Nanobody changes at the surface of a winged helix-turn-helix regulator

The target was a winged helix-turn-helix transcriptional regulator from Actinomadura.

Target sequence: MAQINLDGARPLYLQVADDLEAQIADGTIPRGGRVPSATQICDTYDVSRRTANEALRVLRDKGLVHGVVGRGTFVVEQDD

Starting nanobody, numbered sequentially rather than by an antibody scheme: QVQLQESGGGLVQAGGSLRLSCAASGTLHNVKSMGWYRQAPGKERELVASIKISGRTDYADSVKGRFTISRDNAKNTVYLQMNSLKPEDTAVYYCAVERASSPFSSDTYTYWGQGTQVTVSS

Computed backbone of the complex, before any changes:
């Protein structure tokens, strides 16, 4: 299905966060898997490092991802 | 699997204007750019204009100042406003979407629309 941006005036970092969240939800970025680094986000979306970091912060604030010291950012696993 | 539908082509007199639209649907994760290419008979397909998700644009020298690319992310639609059209602008115009193959890769795929004819008479 197409990803639809909610608003053309939506801040760029939220647009990036929305796209990453959709990829977590549909399994493109698997649970427990690595989230793209800020550098990879910059390359993929042609955005500043600040924008990439803001997008990652949004995902952390939503509880979708967490940092692992020395290893990067990962999608939260959901234990059964 | 990206589907692209162009519209807005046609016949116009030199000096006139046209606005092309391209609606994108399907898997639109990791889109790097959307844009327009054109191909005149007997010529190679060439970039006309592109726009990145950031809003950064790029134009062929031959259209700078006359053409404007824009997008409406809410509708996944990209537009090409073509002003001061010249007979040499006559071509089939193709919408293109460049998408990364995964969230971790710099490799990209380009998806193409069917094309829309623009004919500029003298």
């Amino acid at each position: 299905m197409a990803q639809i941006n909610l608003d053309g005036a939506r801040p760029l970092y939220l647009q990036v966060a929305d796209d990453l969240e959709a990829q977590i939800a549909d399994g493109t970025i698997p649970r427990g898997g690595r989230v793209p680094s800020a550098t990879q986000i910059c390359d993929t979306y042609d955005v500043s490092r600040r924008t990439a970091n803001e997008a990652l912060r949004v995902l952390r604030d939503k509880g979708l991802v967490h940092g692992v010291v020395g290893r990067g950012t990962f999608v939260v696993e959901q234990d059964d | 699997q990206v589907q692209l539908q162009e519209s807005g082509g046609g016949l116009v007199q030199a000096g006139g204007s046209l606005r092309l639209s391209c609606a994108a649907s399907g898997t639109l994760h990791n889109v790097k750019s959307m844009g327009w290419y054109r191909q005149a008979p007997g010529k190679e397909r060439e970039l006309v204009a592109s726009i990145k998700i950031s809003g950064r644009t790029d134009y062929a020298d031959s259209v700078k100042g006359r053409f404007t690319i824009s997008r409406d992310n809410a509708k996944n639609t990209v537009y090409l406003q073509m002003n001061s059209l010249k007979p040499e602008d006559t071509a089939v115009y193709y919408c293109a979407v460049e998408r990364a193959s995964s969230p971790f890769s710099s490799d990209t795929y380009t998806y193409w629309g069917q094309g829309t004819q623009v004919t500029v008479s003298s």

All structures and binding effects described here were predicted by computation, and none was measured in an experiment.

The first variant, L28Y, scored below the starting design, which remained the template. In CDR1, Leu28 had only grazed target Asp19. With the bulkier tyrosine, the nanobody could not be placed reliably on the target, an effect that so faint a contact did not explain.

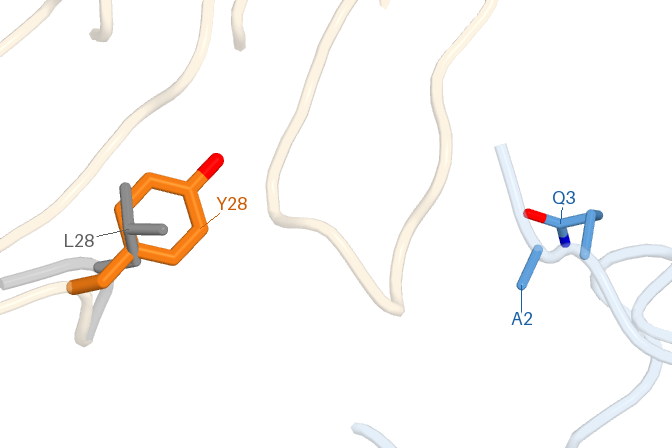
Close-up of L28Y, with the old side chain in gray, the new one in orange, and target Ala2 and Gln3 in blue. Throughout, dashed lines are the polar contacts of just the one model drawn; a bond that most other predictions lack is treated as absent in the text.

T27R/S54G was predicted to impair binding and was dropped. Thr27 in CDR1 had lacked a consistent partner, while Ser54 in CDR2 had lightly touched target Leu12, Tyr45 and Asp46. The variant had no dependable binding geometry. Glycine may have loosened CDR2, but its effect could not be separated from that of the added arginine.

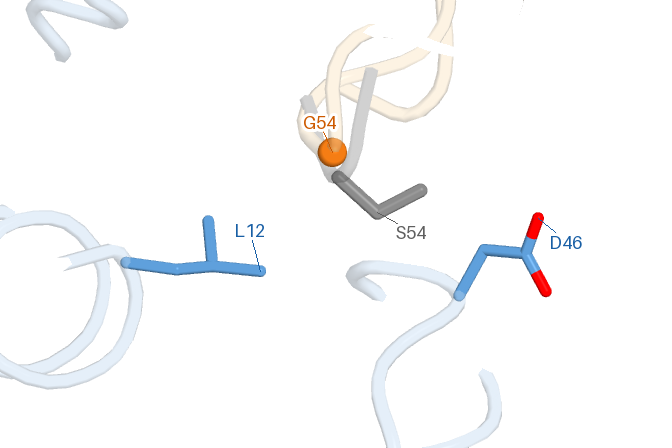
The S54G change with target Leu12 and Asp46.

The predicted effect of K32H/I53V was negative. Binder Lys32 had donated a hydrogen bond to the backbone of target Asp43, and binder Ile53 had rested against target Tyr45. Both replacements were shorter and might have failed to reach these partners, although the modelled complex was too uncertain to show it. The template stayed unchanged.

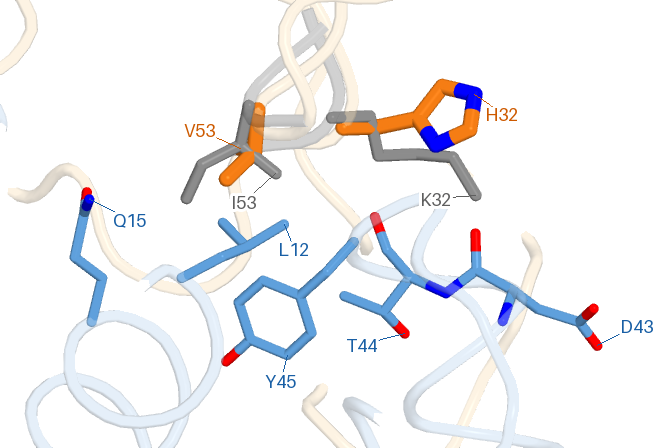
K32H/I53V with target Leu12, Gln15, Asp43, Thr44 and Tyr45.

P103L, in CDR3, was computed to be unfavorable and was not kept. The proline had lain against target Thr28 and Ile29, whereas the leucine variant found no convincing placement. Both side chains are nonpolar, so the compact ring of proline or its restraint on the backbone may have mattered.

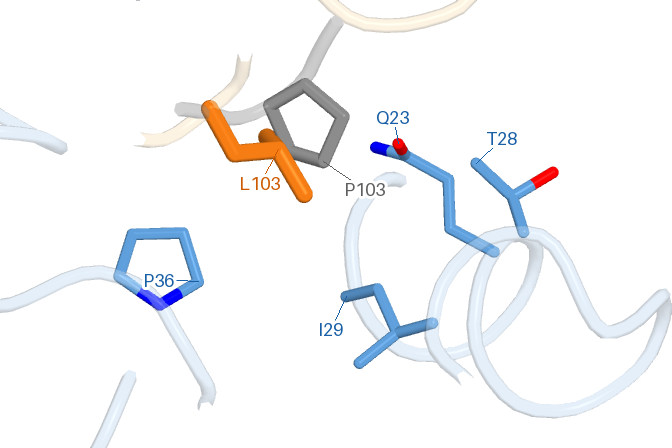
P103L with target Gln23, Thr28, Ile29 and Pro36.

K32R was predicted to be tolerated, scoring about level with the template. Lysine's hydrogen bond to the backbone of target Asp43 gave way to arginine packing against target Thr44. The nanobody shifted, and its Ile53 gained contact with target Leu12. Another long, positive side chain apparently suited this acidic neighborhood, but it offered no advantage and Lys32 was retained.

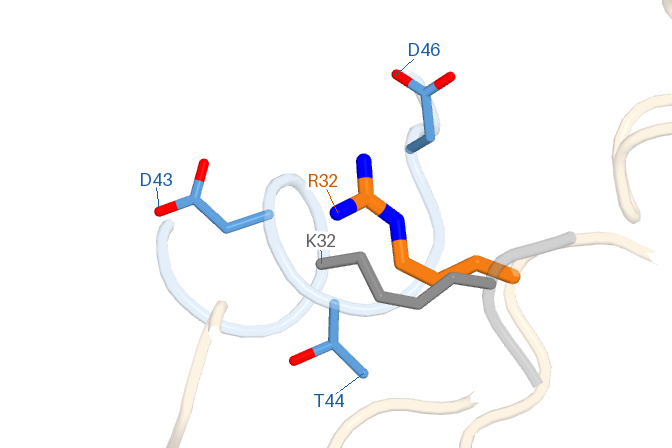
K32R with target Asp43, Thr44 and Asp46.

I53F/R56Y was predicted to improve binding greatly and became the template. Where Ile53 had packed against target Tyr45 alone, Phe53 met target Leu12, Gln15, Val16 and Tyr45, and the nanobody moved to a new position. Binder Arg56 had formed a salt bridge with target Asp46, while Tyr56 found no lasting partner. The broad phenyl ring plausibly filled a largely nonpolar patch between target helices well enough to outweigh the lost charge pair, although neither change was tested alone.

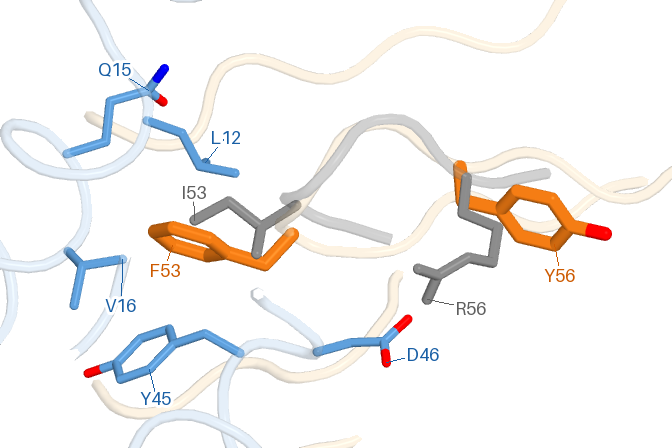
I53F/R56Y with target Leu12, Gln15, Val16, Tyr45 and Asp46.

H29R/R99I scored below this new template and was set aside. Like the histidine before it, Arg29 lay against target Ala22 and Gln23, but it lacked the hydrogen bond to target Asp26. Binder Lys52 also lost its packing against target Asp46. These losses offered a possible explanation. Position 99 in CDR3 had no regular target contact in either form, though an effect on loop shape could not be excluded.

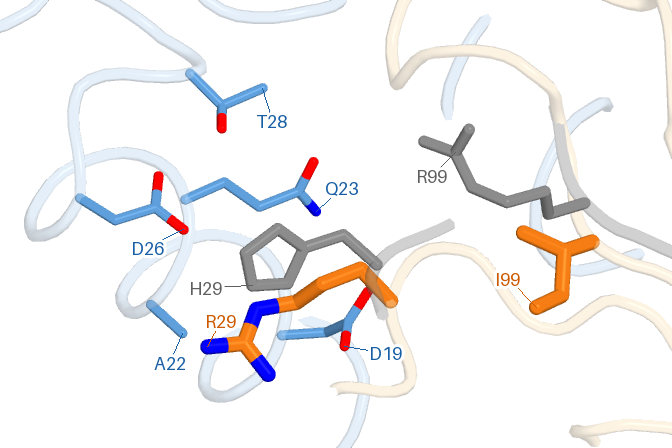
H29R/R99I with target Asp19, Ala22, Gln23, Asp26 and Thr28.

K32F/F53L was predicted to be severely damaging and was discarded. No reliable complex emerged, so only the old contacts offered clues. Phenylalanine at position 32 could not supply lysine's hydrogen bond to the backbone of target Asp43. Leucine at position 53 lacked the flat ring that had covered target Leu12, Gln15, Val16 and Tyr45. Either loss, or both, could have been responsible.

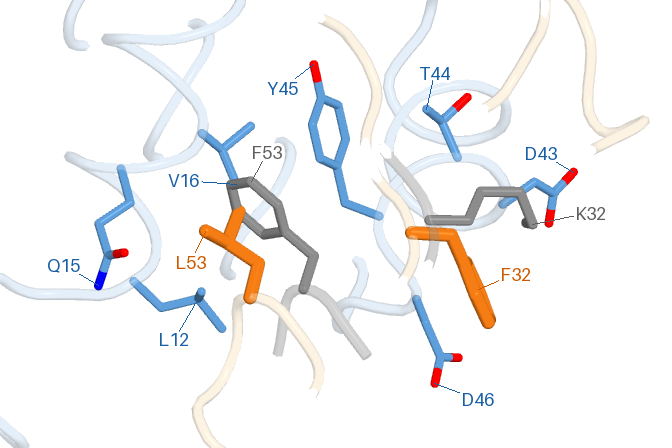
K32F/F53L with target Leu12, Gln15, Val16 and Asp43 through Asp46.

T57A was computed to be favorable and joined I53F/R56Y in the template. Neither threonine nor alanine at this CDR2 position made a persistent target contact, and the differences appeared elsewhere. Binder Lys32 traded its hydrogen bond to the backbone of target Asp43 for a salt bridge with that residue. Binder Ser54 gained a backbone-to-backbone hydrogen bond with target Tyr45, and binder His29 added packing against target Asp26. The smaller side chain may have acted indirectly, letting the loops settle more closely onto the target.

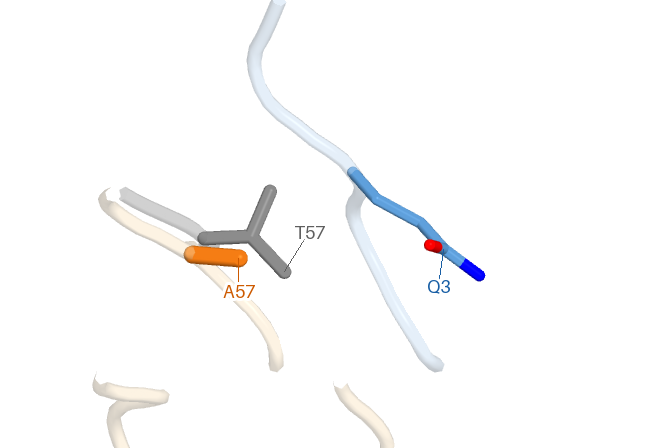
T57A with target Gln3.

For T27Y/G55S, the predicted effect was negative, and the template stood. Thr27 had only brushed target Asp26, whereas Tyr27 packed against it and hydrogen-bonded to target Thr28. Ser55 lost glycine's faint contact with target Gln3, Ile4 and Asn5. Meanwhile, binder Lys32 lost its salt bridge to target Asp43, and binder Ser54 lost its bonds to the backbones of target Tyr45 and Asp46. New contacts at the edge seemingly did not repay the loss of established polar ones.

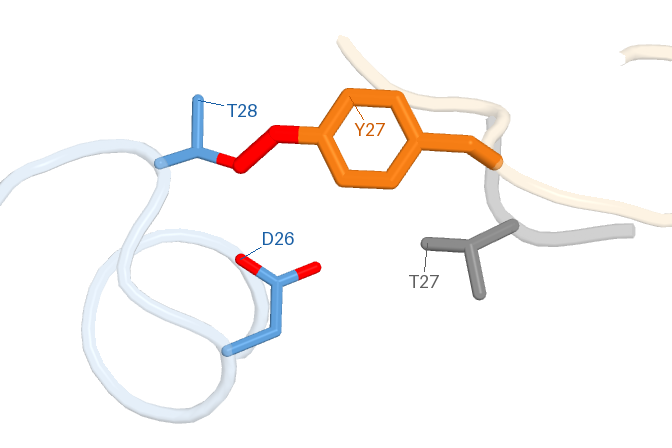
T27Y with target Asp26 and Thr28.

H29R/N30I scored far below the template and was rejected. Arg29 kept histidine's packing, added target Asp19 and made a salt bridge with target Asp26 in place of the hydrogen bond. Ile30 preserved the backbone hydrogen bond to target Asp19 and packed against target Gln23 and Thr44, but could not reproduce asparagine's hydrogen bonds to target Gln23 and Tyr45. The binder also lost the Lys32 salt bridge and the Ser54 bonds to the target's Tyr45 backbone and Asp46 side chain. Removing the amide at position 30 was a plausible cause, though not an isolated one.

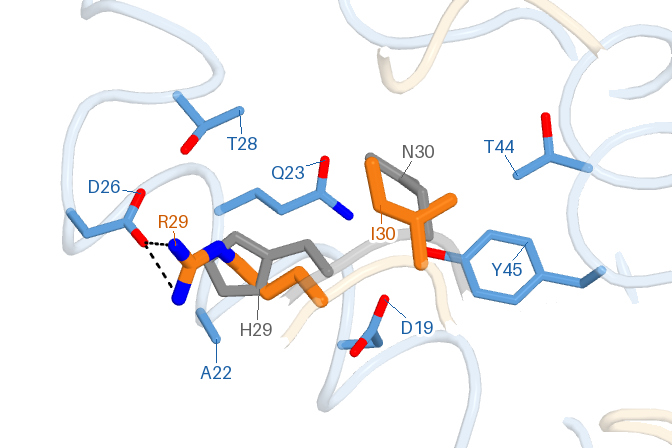
H29R/N30I with target Asp19, Ala22, Gln23, Asp26, Thr44 and Tyr45.

G55L/F104L was computed to be roughly neutral and was not carried forward. Leu55 gave up glycine's marginal contacts near the target's N-terminus. In CDR3, Leu104 retained phenylalanine's packing against target Arg34 and Pro36 and its backbone hydrogen bond to target Gln40, but no longer reached target Val35. Binder His29 gained contact with target Thr28. In this pairing at least, a nonaromatic hydrophobic side chain seemed sufficient at position 104.

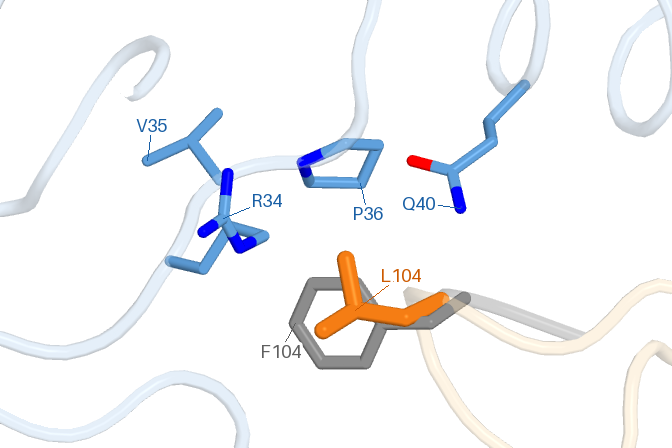
F104L with target Arg34, Val35, Pro36 and Gln40.

N30T/F53Y was predicted to impair binding sharply, leaving the template as it was. Thr30 kept the backbone bond to target Asp19 and lay against target Thr44 and Tyr45, but asparagine's hydrogen bonds to target Gln23 and Tyr45 were gone. Tyr53 still covered target Leu12, Val16 and Tyr45, and now hydrogen-bonded to the backbone of target Gln15. Among other rearrangements, binder His29 lost packing against target Ala22 and Asp26, and binder Lys32 reverted from a salt bridge to a bond with the backbone of target Asp43. Threonine may have been too short to replace the amide, or the tyrosine hydroxyl may have been costly to bury.

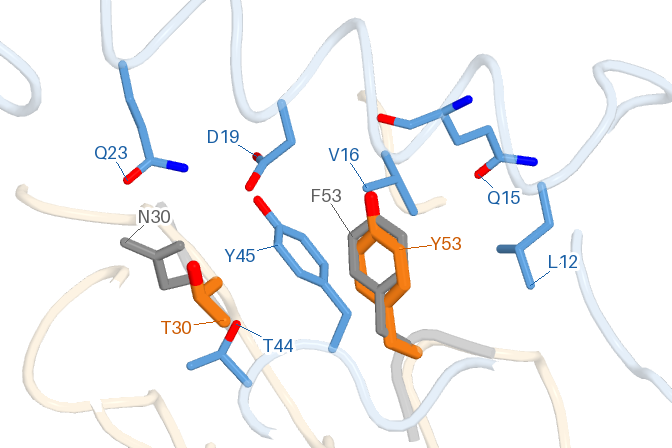
N30T/F53Y with target Leu12, Gln15, Val16, Asp19, Gln23, Thr44 and Tyr45.

S54L/P103N had a strongly negative predicted effect and was abandoned. Ser54 had hydrogen-bonded to both the backbone and side chain of target Asp46, alongside its backbone pairing with target Tyr45. Pro103 had packed against target Thr28 and Ile29. The variant's position on the target was uncertain, but both changes looked chemically mismatched: leucine removed a hydroxyl from a polar site, and asparagine put a flexible polar residue at a packing site.

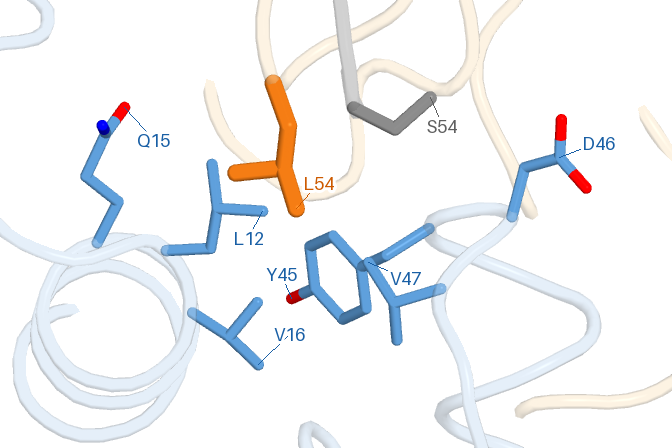
S54L with target Leu12, Gln15, Val16, Tyr45, Asp46 and Val47.

Y59R/P103L was computed to be highly unfavorable and was not adopted. Position 59 had no stable target partner before or after. Leu103 kept proline's contact with target Ile29 but exchanged target Thr28 for Pro36. Although framework residues Asp72 and Tyr79 gained contact with target Leu6, the backbone hydrogen bonds from binder Ser54 to target Tyr45 and from binder Phe104 to target Gln40 disappeared. Together with the earlier result for P103L alone, this suggested that proline helped position CDR3, though Arg59 may have added to the damage.

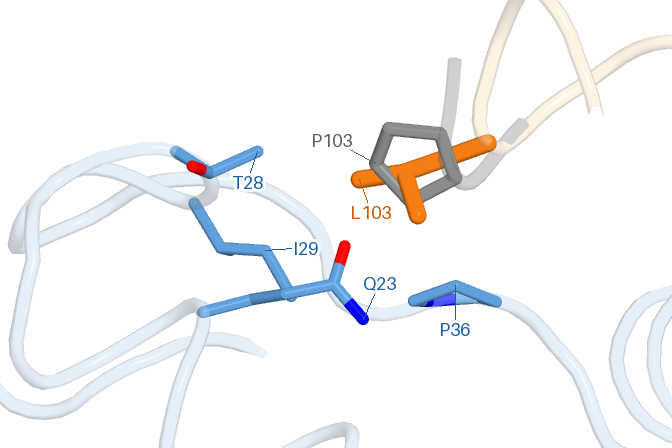
P103L with target Gln23, Thr28, Ile29 and Pro36.

S54D/G55R was predicted to be damaging, and neither change was kept. Asp54 lost all of serine's contacts with target Tyr45 and Asp46, and Arg55 found no partner where glycine had skimmed the target's N-terminus. The nanobody shifted, its His29 stopped packing against target Asp26, and its Lys32 bonded to the backbone of target Asp43 instead of forming a salt bridge. Repulsion between the new aspartate and target Asp46 was one reasonable explanation.

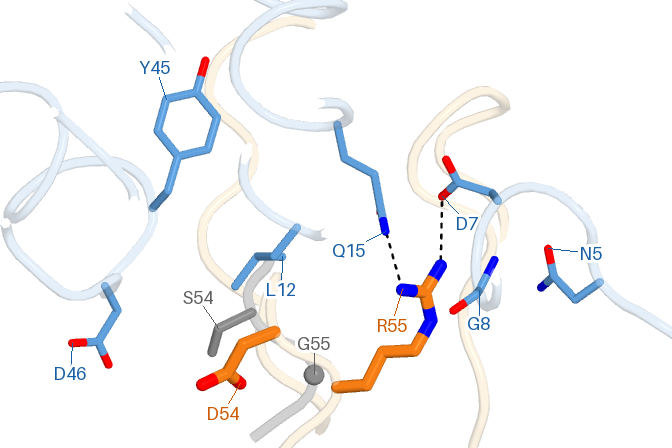
S54D/G55R with target Asn5, Asp7, Leu12, Gln15, Tyr45 and Asp46.

Y56R/S106N scored above the template and replaced it. Tyr56 had made only glancing contact with target Gln3 and Asp46, and the restored arginine recovered the salt bridge with Asp46. In CDR3, Ser106 had lightly touched target Asp43, and Asn106 touched target Gln40 and Asp43 just as lightly. Binder Lys52 lost a salt bridge to target Asp46, binder His29 its packing against target Asp26, and binder Phe104 its backbone bond to target Gln40. The arginine's charge pair was the most visible reason for the gain, but a contribution from Asn106 remained possible.

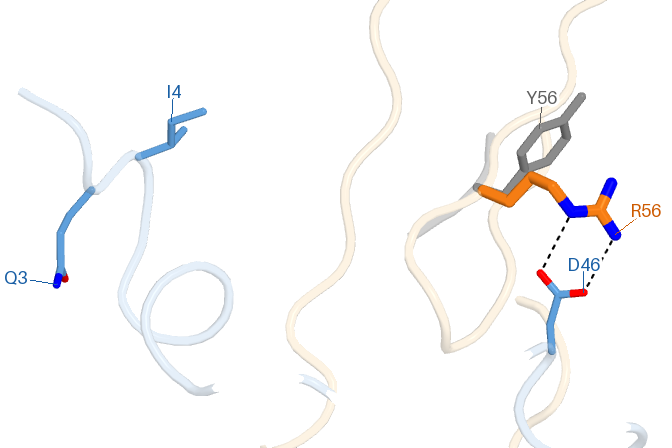
Y56R with target Gln3, Ile4 and Asp46.

This last template was the best design overall. With position 56 back to arginine, it differed from the start by I53F/T57A/S106N. It scored far above the starting nanobody, and its interface was predicted with confidence.

Final nanobody sequence: QVQLQESGGGLVQAGGSLRLSCAASGTLHNVKSMGWYRQAPGKERELVASIKFSGRADYADSVKGRFTISRDNAKNTVYLQMNSLKPEDTAVYYCAVERASSPFSNDTYTYWGQGTQVTVSS

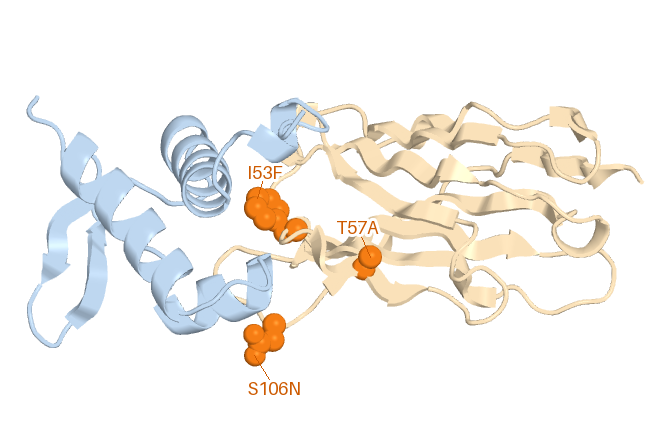
The whole final complex, with the target in pale blue, the binder in pale orange and the side chains that differ from the start as orange spheres.

Against this target, the predictions favored a hydrophobic anchor surrounded by well-matched polar contacts. In CDR2, that meant phenylalanine at position 53 against target Leu12, Gln15, Val16 and Tyr45, a small hydrogen-bonding serine at 54 beside target Tyr45 and Asp46, and Lys52 and Arg56 next to the acidic target Asp46. Alanine was preferred to threonine at 57 despite having no direct partner. In CDR1, the favored residues were His29 for target Asp26, Asn30 for its hydrogen bonds to target Gln23 and Tyr45, and lysine or arginine at 32 near target Asp43. In CDR3, they were Pro103 against target Thr28 and Ile29, and a hydrophobic side chain at 104, phenylalanine or possibly leucine, against target Arg34 and Pro36.

The predictions disfavored variants that replaced the binder's His29, Asn30, Phe53, Ser54 or Pro103, removed its positive charge at 32, or placed large side chains such as tyrosine at 27 or 28. Most of these changes came in pairs, so the individual evidence was firmest against L28Y and P103L. New contacts at the rim generally did not compensate for disturbing the polar network along target Asp43 to Asp46.